A site that mixes greasy patches with positively charged lysine and arginine asks two things of a binder: cover the hydrophobic surface, and give any buried charge or backbone group a polar partner. Here that surface belonged to a DUF2190 domain-containing protein from Oceanospirillales, and the binder was a nanobody.

Target sequence: MSIRNDGLIKTFVADGVLQGRRLVTFGTGRMTMRQANAATDALIGVTNQIGSENHGRVDVIVSGITEVSAGASFTKGTVLTSNSEGKVVAATDPTHRIIGIALEDVETDDYAAVLLAQG

Starting nanobody: QLQLQESGPGLVKPSETLSLTCTVSGGSVSDLHYDWGWIRQPPGKGLEWIGHILFLSFVNYNPSLENRVTISVDTSKNQFSLKLSSVTAADTAVYYCARGDDELLGLDEFDYRGQGTLVTVSS

This is the structural model for those sequences.
Amino acid sequence: MSIRNDGLIKTFVADGVLQGRRLVTFGTGRMTMRQANAATDALIGVTNQIGSENHGRVDVIVSGITEVSAGASFTKGTVLTSNSEGKVVAATDPTHRIIGIALEDVETDDYAAVLLAQG
Amino acid sequence: QLQLQESGPGLVKPSETLSLTCTVSGGSVSDLHYDWGWIRQPPGKGLEWIGHILFLSFVNYNPSLENRVTISVDTSKNQFSLKLSSVTAADTAVYYCARGDDELLGLDEFDYRGQGTLVTVSS
Repeated sequence: MSIRNDGLIKTFVADGVLQGRRLVTFGTGRMTMRQANAATDALIGVTNQIGSENHGRVDVIVSGITEVSAGASFTKGTVLTSNSEGKVVAATDPTHRIIGIALEDVETDDYAAVLLAQG
Repeated sequence: QLQLQESGPGLVKPSETLSLTCTVSGGSVSDLHYDWGWIRQPPGKGLEWIGHILFLSFVNYNPSLENRVTISVDTSKNQFSLKLSSVTAADTAVYYCARGDDELLGLDEFDYRGQGTLVTVSS
């Protein structure tokens, strides 16, 4: 199986240093993204493997199947949100914003294949 | 040819909700390569970005207005809308709807906008 099948990719301006394979939310500005740091952030998409330096261009995957850094262990089928590092963790609360669904079992700090289904 | 046309009441009473609709023709609000937004220009002042919607569902608002602003899309009518609640005289402005893409990164940098509609907040 291909690990990734990225769909729509859009370029934004980085607001802060963005690590690769992390969740992003709106920064200050129309086309600006910052790394997500809470499950209540709007989860727009996932940075590519490279990420970006502050003020750089960052490519964000917004649809398809992509790899995201895991912030905890979880099983396939888990509905996912963001932790404080922009890594995916299980969503456990109705206020949690959703990035997608885990397609495999993962351990903390592995890359997880996620079907993007933002909520 | 892409056209954006604002519609809605030109006069709104203080404390009420300002409501505008942008009708898109010659293009589609469902085209995920674009964002759809609102800007305004109060009399004698510069353009102020109100907010936009991306990917049909992600709204991003000017922090100074975010408690009072709602932007939404109606794909069946090819329209997007602005509601601004609890208006005061300071909300009197020409309001523009607009389309942008990722080559235009400034707050008020849009590749197309409507002709604008004056909304006056007055008793």

All structures and outcomes here were computed, and experiments might tell a different story. Numbering runs sequentially along each chain, without an antibody scheme.

At the start, the nanobody's CDR2 loop covered a largely hydrophobic patch including target Leu8, Phe26, Ile44 and Val62. Binder Asp102 formed a salt bridge with target Lys10, on a strand, and binder Asp35 formed one with target Arg30, in a loop. Each candidate mutated the baseline, the best nanobody so far, and its mutations were carried forward only if the prediction improved.

## Candidate 1: positions 104 and 110

The mutations p.Leu104Glu + p.Phe110Glu put two acids into CDR3, where Leu104 had grazed target Arg30 and Phe110 had rested against it. The pair was predicted to be damaging. No reliable pose emerged, so new contacts were unknown. Acids near arginine look attractive, but they may not have repaid the lost packing.

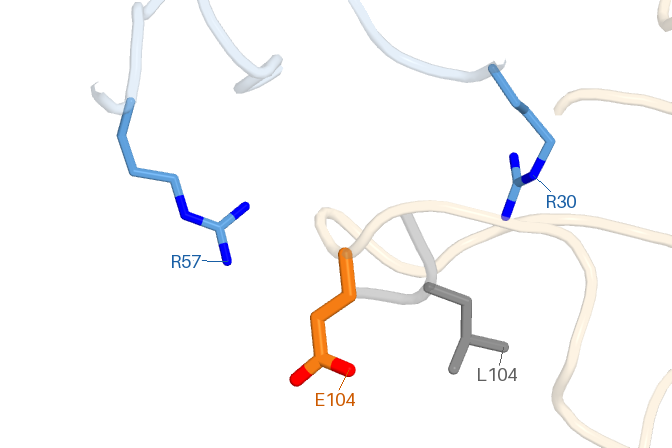
The p.Leu104Glu mutation, with the old side chain gray, the new one orange, and target Arg30 and Arg57 blue. Here and below, any dashes link polar atoms that lie close in one sampled model; the discussion ignores those that don't recur across predictions.

## Candidate 2: positions 100 and 102

In CDR3, p.Gly100His + p.Asp102Phe replaced a glycine that skimmed target Arg30 and the aspartate paired with target Lys10. The modelled interaction got much weaker, and the binder's placement was uncertain. Losing the salt bridge or crowding the glycine's space could each have been responsible.

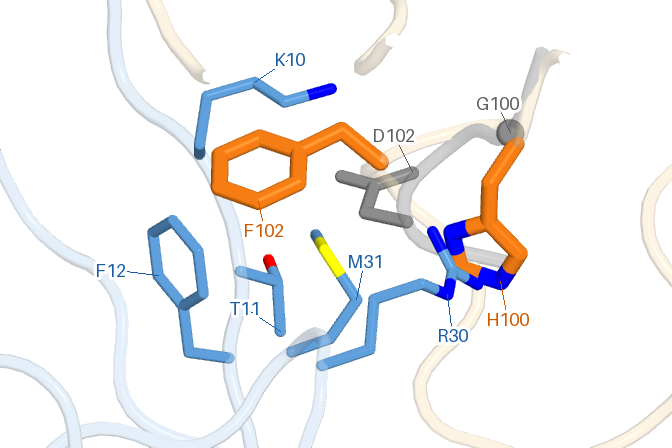
The p.Gly100His + p.Asp102Phe variant overlaid on the baseline pose, near target Lys10, Phe12 and Arg30.

## Candidate 3: positions 35 and 60

Next came p.Asp35Trp + p.Asn60Trp. Asp35 in CDR1 had paired with target Arg30, while Asn60 in CDR2 had touched target Phe26 and hydrogen-bonded to the backbone of target Gly29. This combination was expected to hurt badly. It gave no dependable structure, but two bulky rings probably suited these small polar positions poorly.

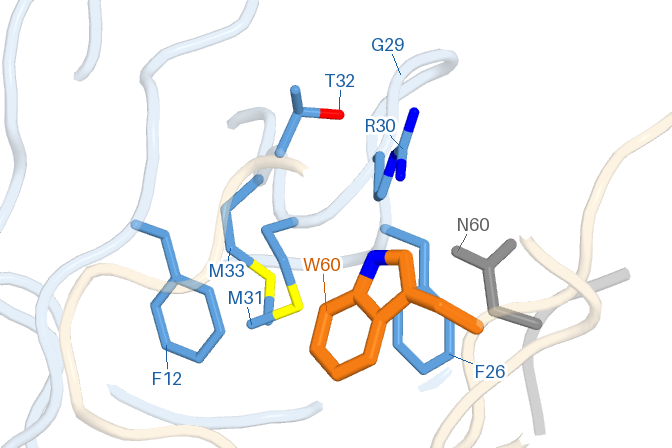
The p.Asn60Trp mutation with target Phe26, Gly29 and Arg30.

## Candidate 4: position 55

The mutation p.Phe55Trp enlarged a CDR2 ring that lay against target Leu8, Lys10 and Val62. It was predicted to be severely damaging. The new contacts could not be trusted, though tryptophan may simply have been too large.

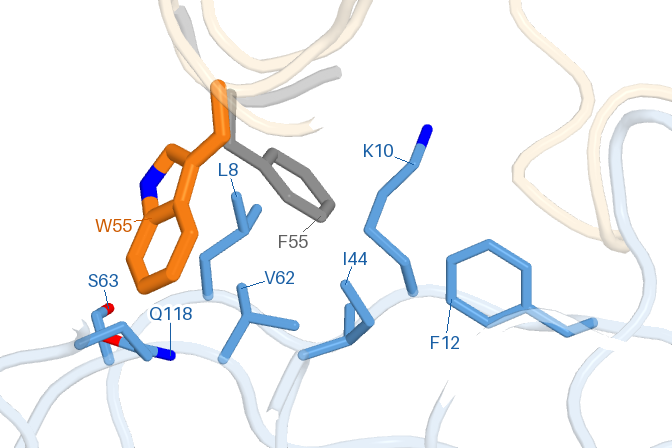
The p.Phe55Trp variant on the baseline pose, among target Leu8, Lys10 and Val62.

## Candidate 5: position 33

In CDR1, p.His33Phe replaced a histidine that touched target Leu8 and made a backbone hydrogen bond to target Lys10. The modelled interaction got far weaker, with no credible pose. Phenylalanine has the same backbone groups, so histidine's size or polarity may have helped position the loop.

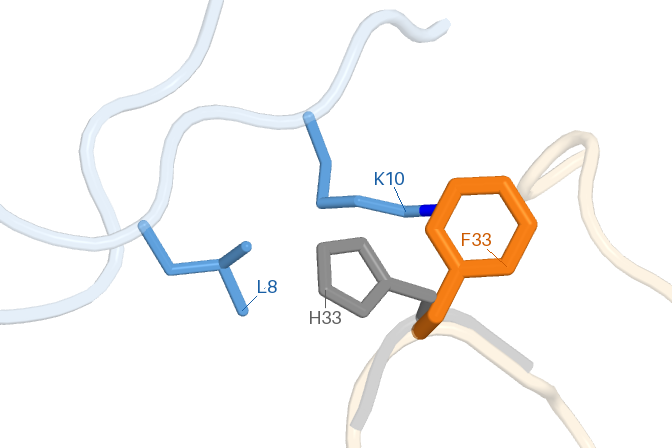
The p.His33Phe variant on the baseline pose, beside target Leu8 and Lys10.

## Candidate 6: position 58

With p.Phe58Leu, CDR2 exchanged a ring contacting target Phe26, Leu43, Ile44 and Gln118 for a smaller side chain. This was expected to hurt greatly. The geometry was unresolved, but leucine plausibly covered less of this broad patch.

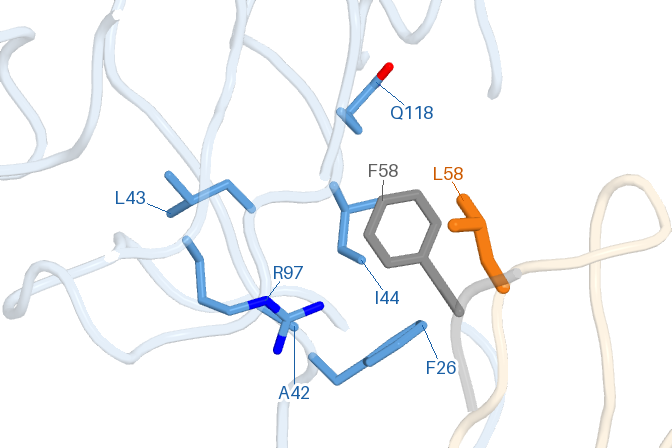
The p.Phe58Leu mutation with target Phe26, Leu43, Ile44 and Gln118.

## Candidate 7: position 105

The mutation p.Leu105Val shortened the CDR3 residue resting on target Met31. It was predicted to be highly damaging and left the binding orientation in doubt. Valine may have lacked the reach to meet the methionine.

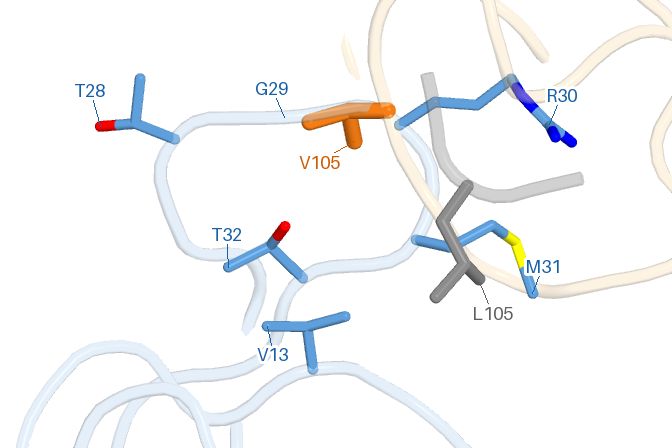
The p.Leu105Val variant on the baseline pose, near target Val13, Arg30 and Met31.

## Candidate 8: positions 35 and 55

The pair p.Asp35Tyr + p.Phe55Ile altered the CDR1 partner of target Arg30 and the CDR2 ring on target Leu8, Lys10 and Val62. The modelled interaction got much weaker, without a trustworthy complex. Either the lost charge or the changed packing could have explained it.

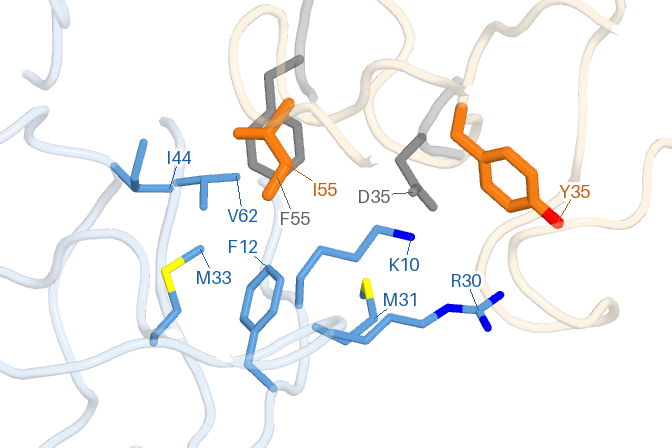
The p.Asp35Tyr + p.Phe55Ile mutations with target Lys10, Arg30 and Val62.

## Candidate 9: position 58

The mutation p.Phe58Ile placed a beta-branched residue where the CDR2 ring had met target Phe26, Leu43, Ile44 and Gln118. It was expected to hurt severely. No contacts could be assigned, but alongside leucine it suggested that hydrophobicity alone was insufficient here.

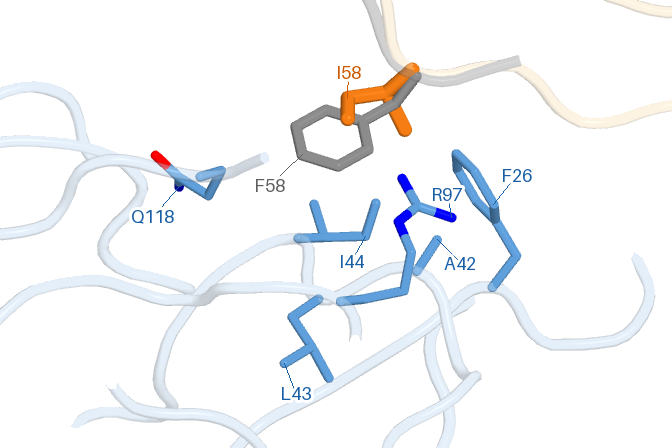
The p.Phe58Ile variant on the baseline pose, facing target Phe26, Ile44 and Gln118.

## Candidate 10: positions 58 and 60

In CDR2, p.Phe58Leu + p.Asn60Tyr changed two neighbours of target Phe26, the second also bonded to the backbone of target Gly29. The pair was predicted to be very damaging, and its pose was unreliable. Because p.Phe58Leu alone had fared badly, this revealed little about the tyrosine.

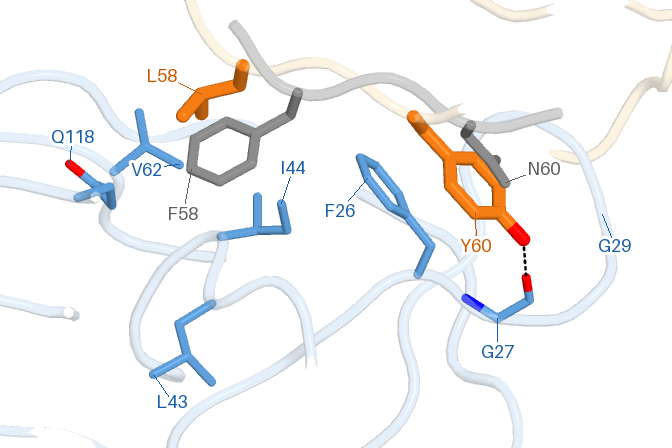
The p.Phe58Leu + p.Asn60Tyr mutations with target Phe26, Gly29 and Ile44.

## Candidate 11: position 33

With p.His33Met, a flexible chain replaced the CDR1 histidine beside target Leu8 and Lys10. The modelled interaction got far weaker and yielded no clear arrangement. Neither nonpolar replacement had substituted for histidine, hinting that its compact polar ring mattered in this baseline.

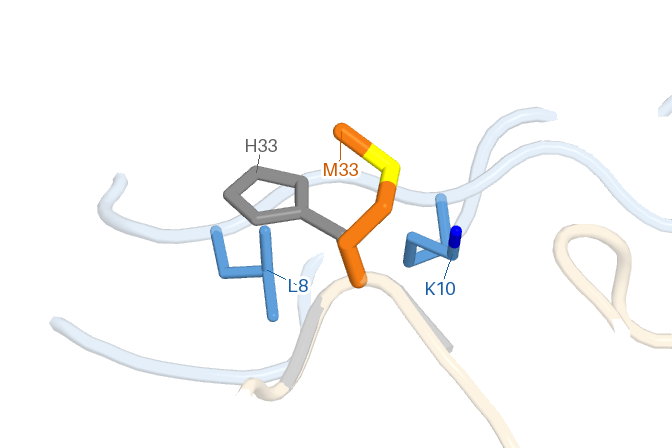
The p.His33Met variant on the baseline pose, with target Leu8 and Lys10.

## Candidate 12: position 58

The mutation p.Phe58Met swapped the CDR2 ring on target Phe26, Leu43, Ile44 and Gln118 for an unbranched chain. It was expected to hurt, though less than leucine or isoleucine. Its placement remained uncertain, but methionine's length and flexibility may have partly imitated the ring's coverage.

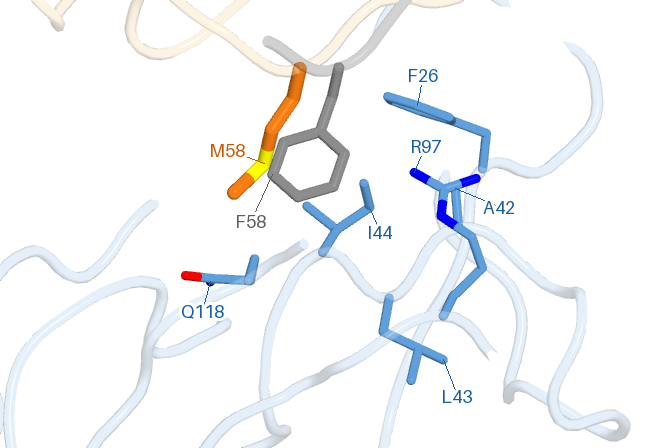
The p.Phe58Met mutation with target Phe26, Leu43, Ile44 and Gln118.

## Candidate 13: position 105

In CDR3, p.Leu105Tyr enlarged the residue touching target Met31. This was predicted to be strongly damaging, with no dependable contacts to inspect. Since a smaller and a larger residue had both fared badly, the position seemed to favor leucine's size and shape.

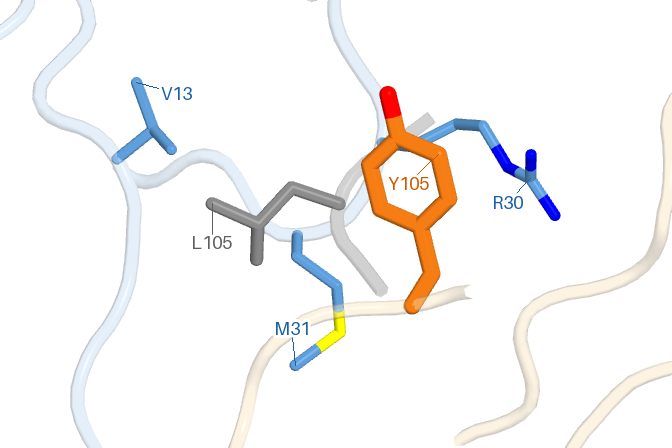
The p.Leu105Tyr mutation with target Val13, Arg30 and Met31.

## Candidate 14: position 55

The mutation p.Phe55Tyr added a hydroxyl to the CDR2 ring against target Leu8, Lys10 and Val62. The modelled interaction got much weaker, and the complex was poorly defined. Together with tryptophan, this suggested a snug site unsuited to extra bulk or polarity.

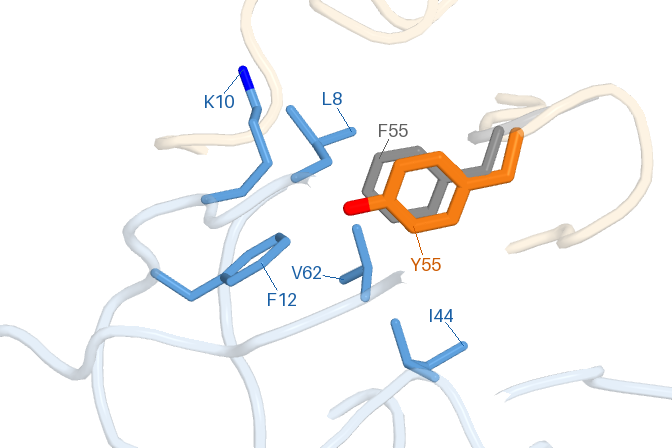
The p.Phe55Tyr variant on the baseline pose, among target Leu8, Lys10 and Val62.

## Candidate 15: position 101

With p.Asp101Ile, CDR3 lost an acid that only brushed target Arg30. The mutation was expected to hurt greatly, and no convincing pose emerged. So slight a contact did not explain the result. The starting nanobody remained the baseline.

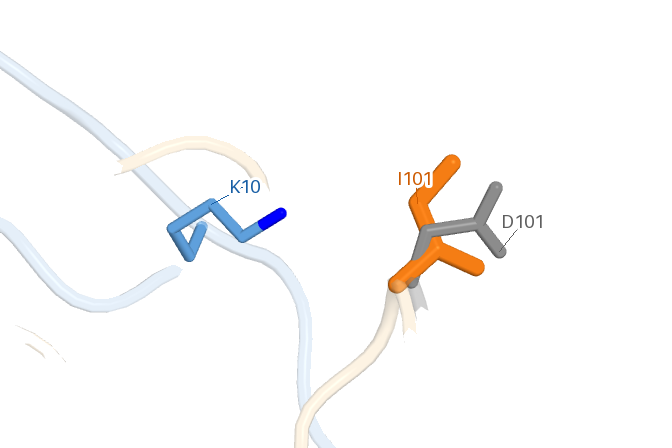
The p.Asp101Ile variant on the baseline pose, with target Lys10.

## Candidate 16: positions 54 and 107

The pair p.Leu54Ile + p.Leu107Asp changed a CDR2 leucine on target Phe26 and a CDR3 leucine that scarcely reached target Arg30. It was predicted to be advantageous and became the baseline.

Binder Ile54 contacted target Phe12 and Met31 as well as Phe26, and binder Asp107 hydrogen-bonded to the backbone of target Arg30. Binder Asp35 stopped packing against that arginine but kept its salt bridge. Broader hydrophobic contact, the new hydrogen bond, or both may have helped; neither mutation was tried alone.

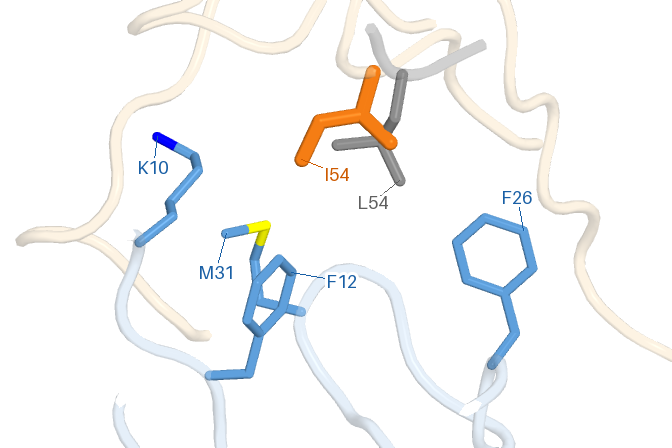
The p.Leu54Ile mutation with target Lys10, Phe12, Phe26 and Met31.

## Candidate 17: position 52

In CDR2, p.His52Val replaced a histidine that leaned on target Arg30 and hydrogen-bonded to its backbone. The modelled interaction got stronger, and the mutation joined the baseline.

Val52 kept the packing without the hydrogen bond, while binder Asn60 gained a bond to that same residue's backbone. Binder Asp35 switched its salt bridge from target Arg30 to target Lys10. Binder His33 lost its bond to target Lys10, and binder Phe55 lost a contact with target Phe12. The smaller valine may have let its polar neighbours settle more favorably, outweighing these losses.

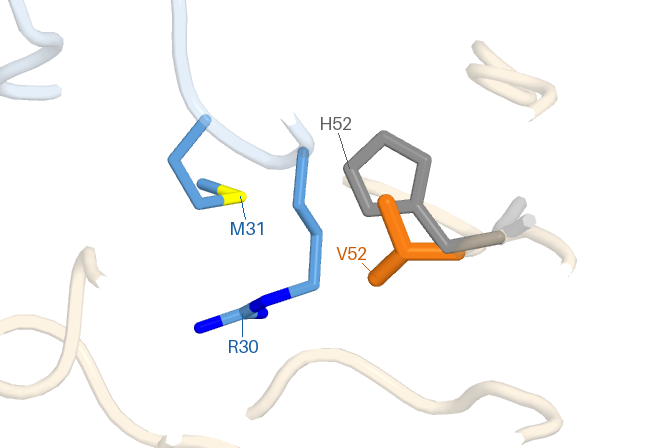
The p.His52Val mutation with target Arg30 and Met31.

## Candidate 18: position 104

The mutation p.Leu104Asn changed a CDR3 residue that by now made a backbone hydrogen bond to target Arg30. It was expected to help and was kept.

Asn104 retained that bond. Elsewhere, binder Leu32 met target Leu8, and binder Asp35 regained its salt bridge with target Arg30 and touched target Met31. Binder Phe58 lost contact with target Phe26, as did binder Pro63 with target Thr28. The unchanged local contact did not explain the gain, which may have come from a shift in the loop. Glutamate had been tried here only alongside p.Phe110Glu, so that result had not ruled out polar residues.

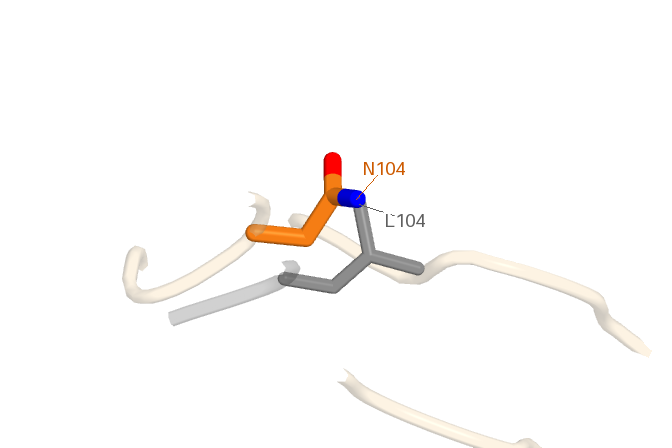
The p.Leu104Asn mutation, with no target residue near enough to be drawn.

## The resulting design

The best design overall was candidate 18, carrying p.His52Val + p.Leu54Ile + p.Leu104Asn + p.Leu107Asp. Its modelled interaction was far stronger than the starting nanobody's, and its interface was confidently predicted.

Final nanobody: QLQLQESGPGLVKPSETLSLTCTVSGGSVSDLHYDWGWIRQPPGKGLEWIGVIIFLSFVNYNPSLENRVTISVDTSKNQFSLKLSSVTAADTAVYYCARGDDENLGDDEFDYRGQGTLVTVSS

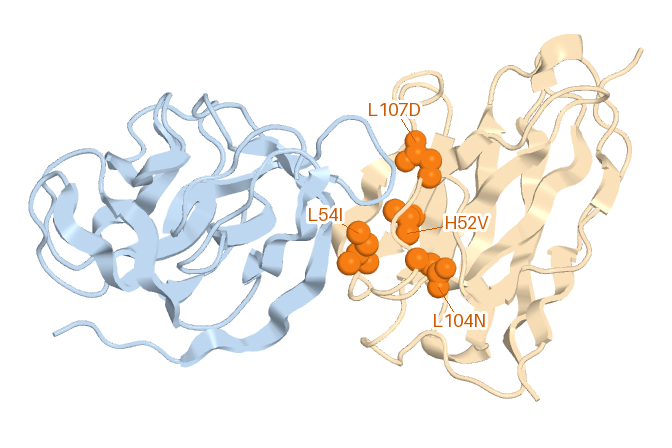
The final complex, with the target pale blue, the binder pale orange and the mutated side chains as orange spheres.

## What this target wanted

On the hydrophobic surface, the predictions favored closely fitted side chains. Binder Phe55 covered target Leu8, Lys10 and Val62, binder Phe58 covered target Ile44 and Val62, and binder Leu105 met target Val13 and Met31. Binder Ile54 spanned target Lys10, Phe12, Phe26 and Met31, and a small valine was preferred to histidine at binder position 52.

Around the charges, the favored design supplied well-placed polar partners. Binder Asp35 bridged target Lys10 and Arg30, while binder Asn60 and Asp107 bonded to the target loop's backbone. Target Arg30 was further held by backbone hydrogen bonds with binder Asn104, Gly106 and Glu109, and by the rings of binder Trp49 and Phe110.

The predictions disfavored enlarging binder Phe55, making Phe58 aliphatic, resizing Leu105, or putting nonpolar residues at His33 or Asp101, although these were all tested only in the starting nanobody. Combinations that placed aromatic rings at binder Asp35, Asn60 or Asp102, or an acid at Phe110, also fared poorly, with individual blame unresolved. Overall, the predictions favored keeping the fitted phenylalanines and surrounding the target's arginine loop with compact side chains and hydrogen bonds.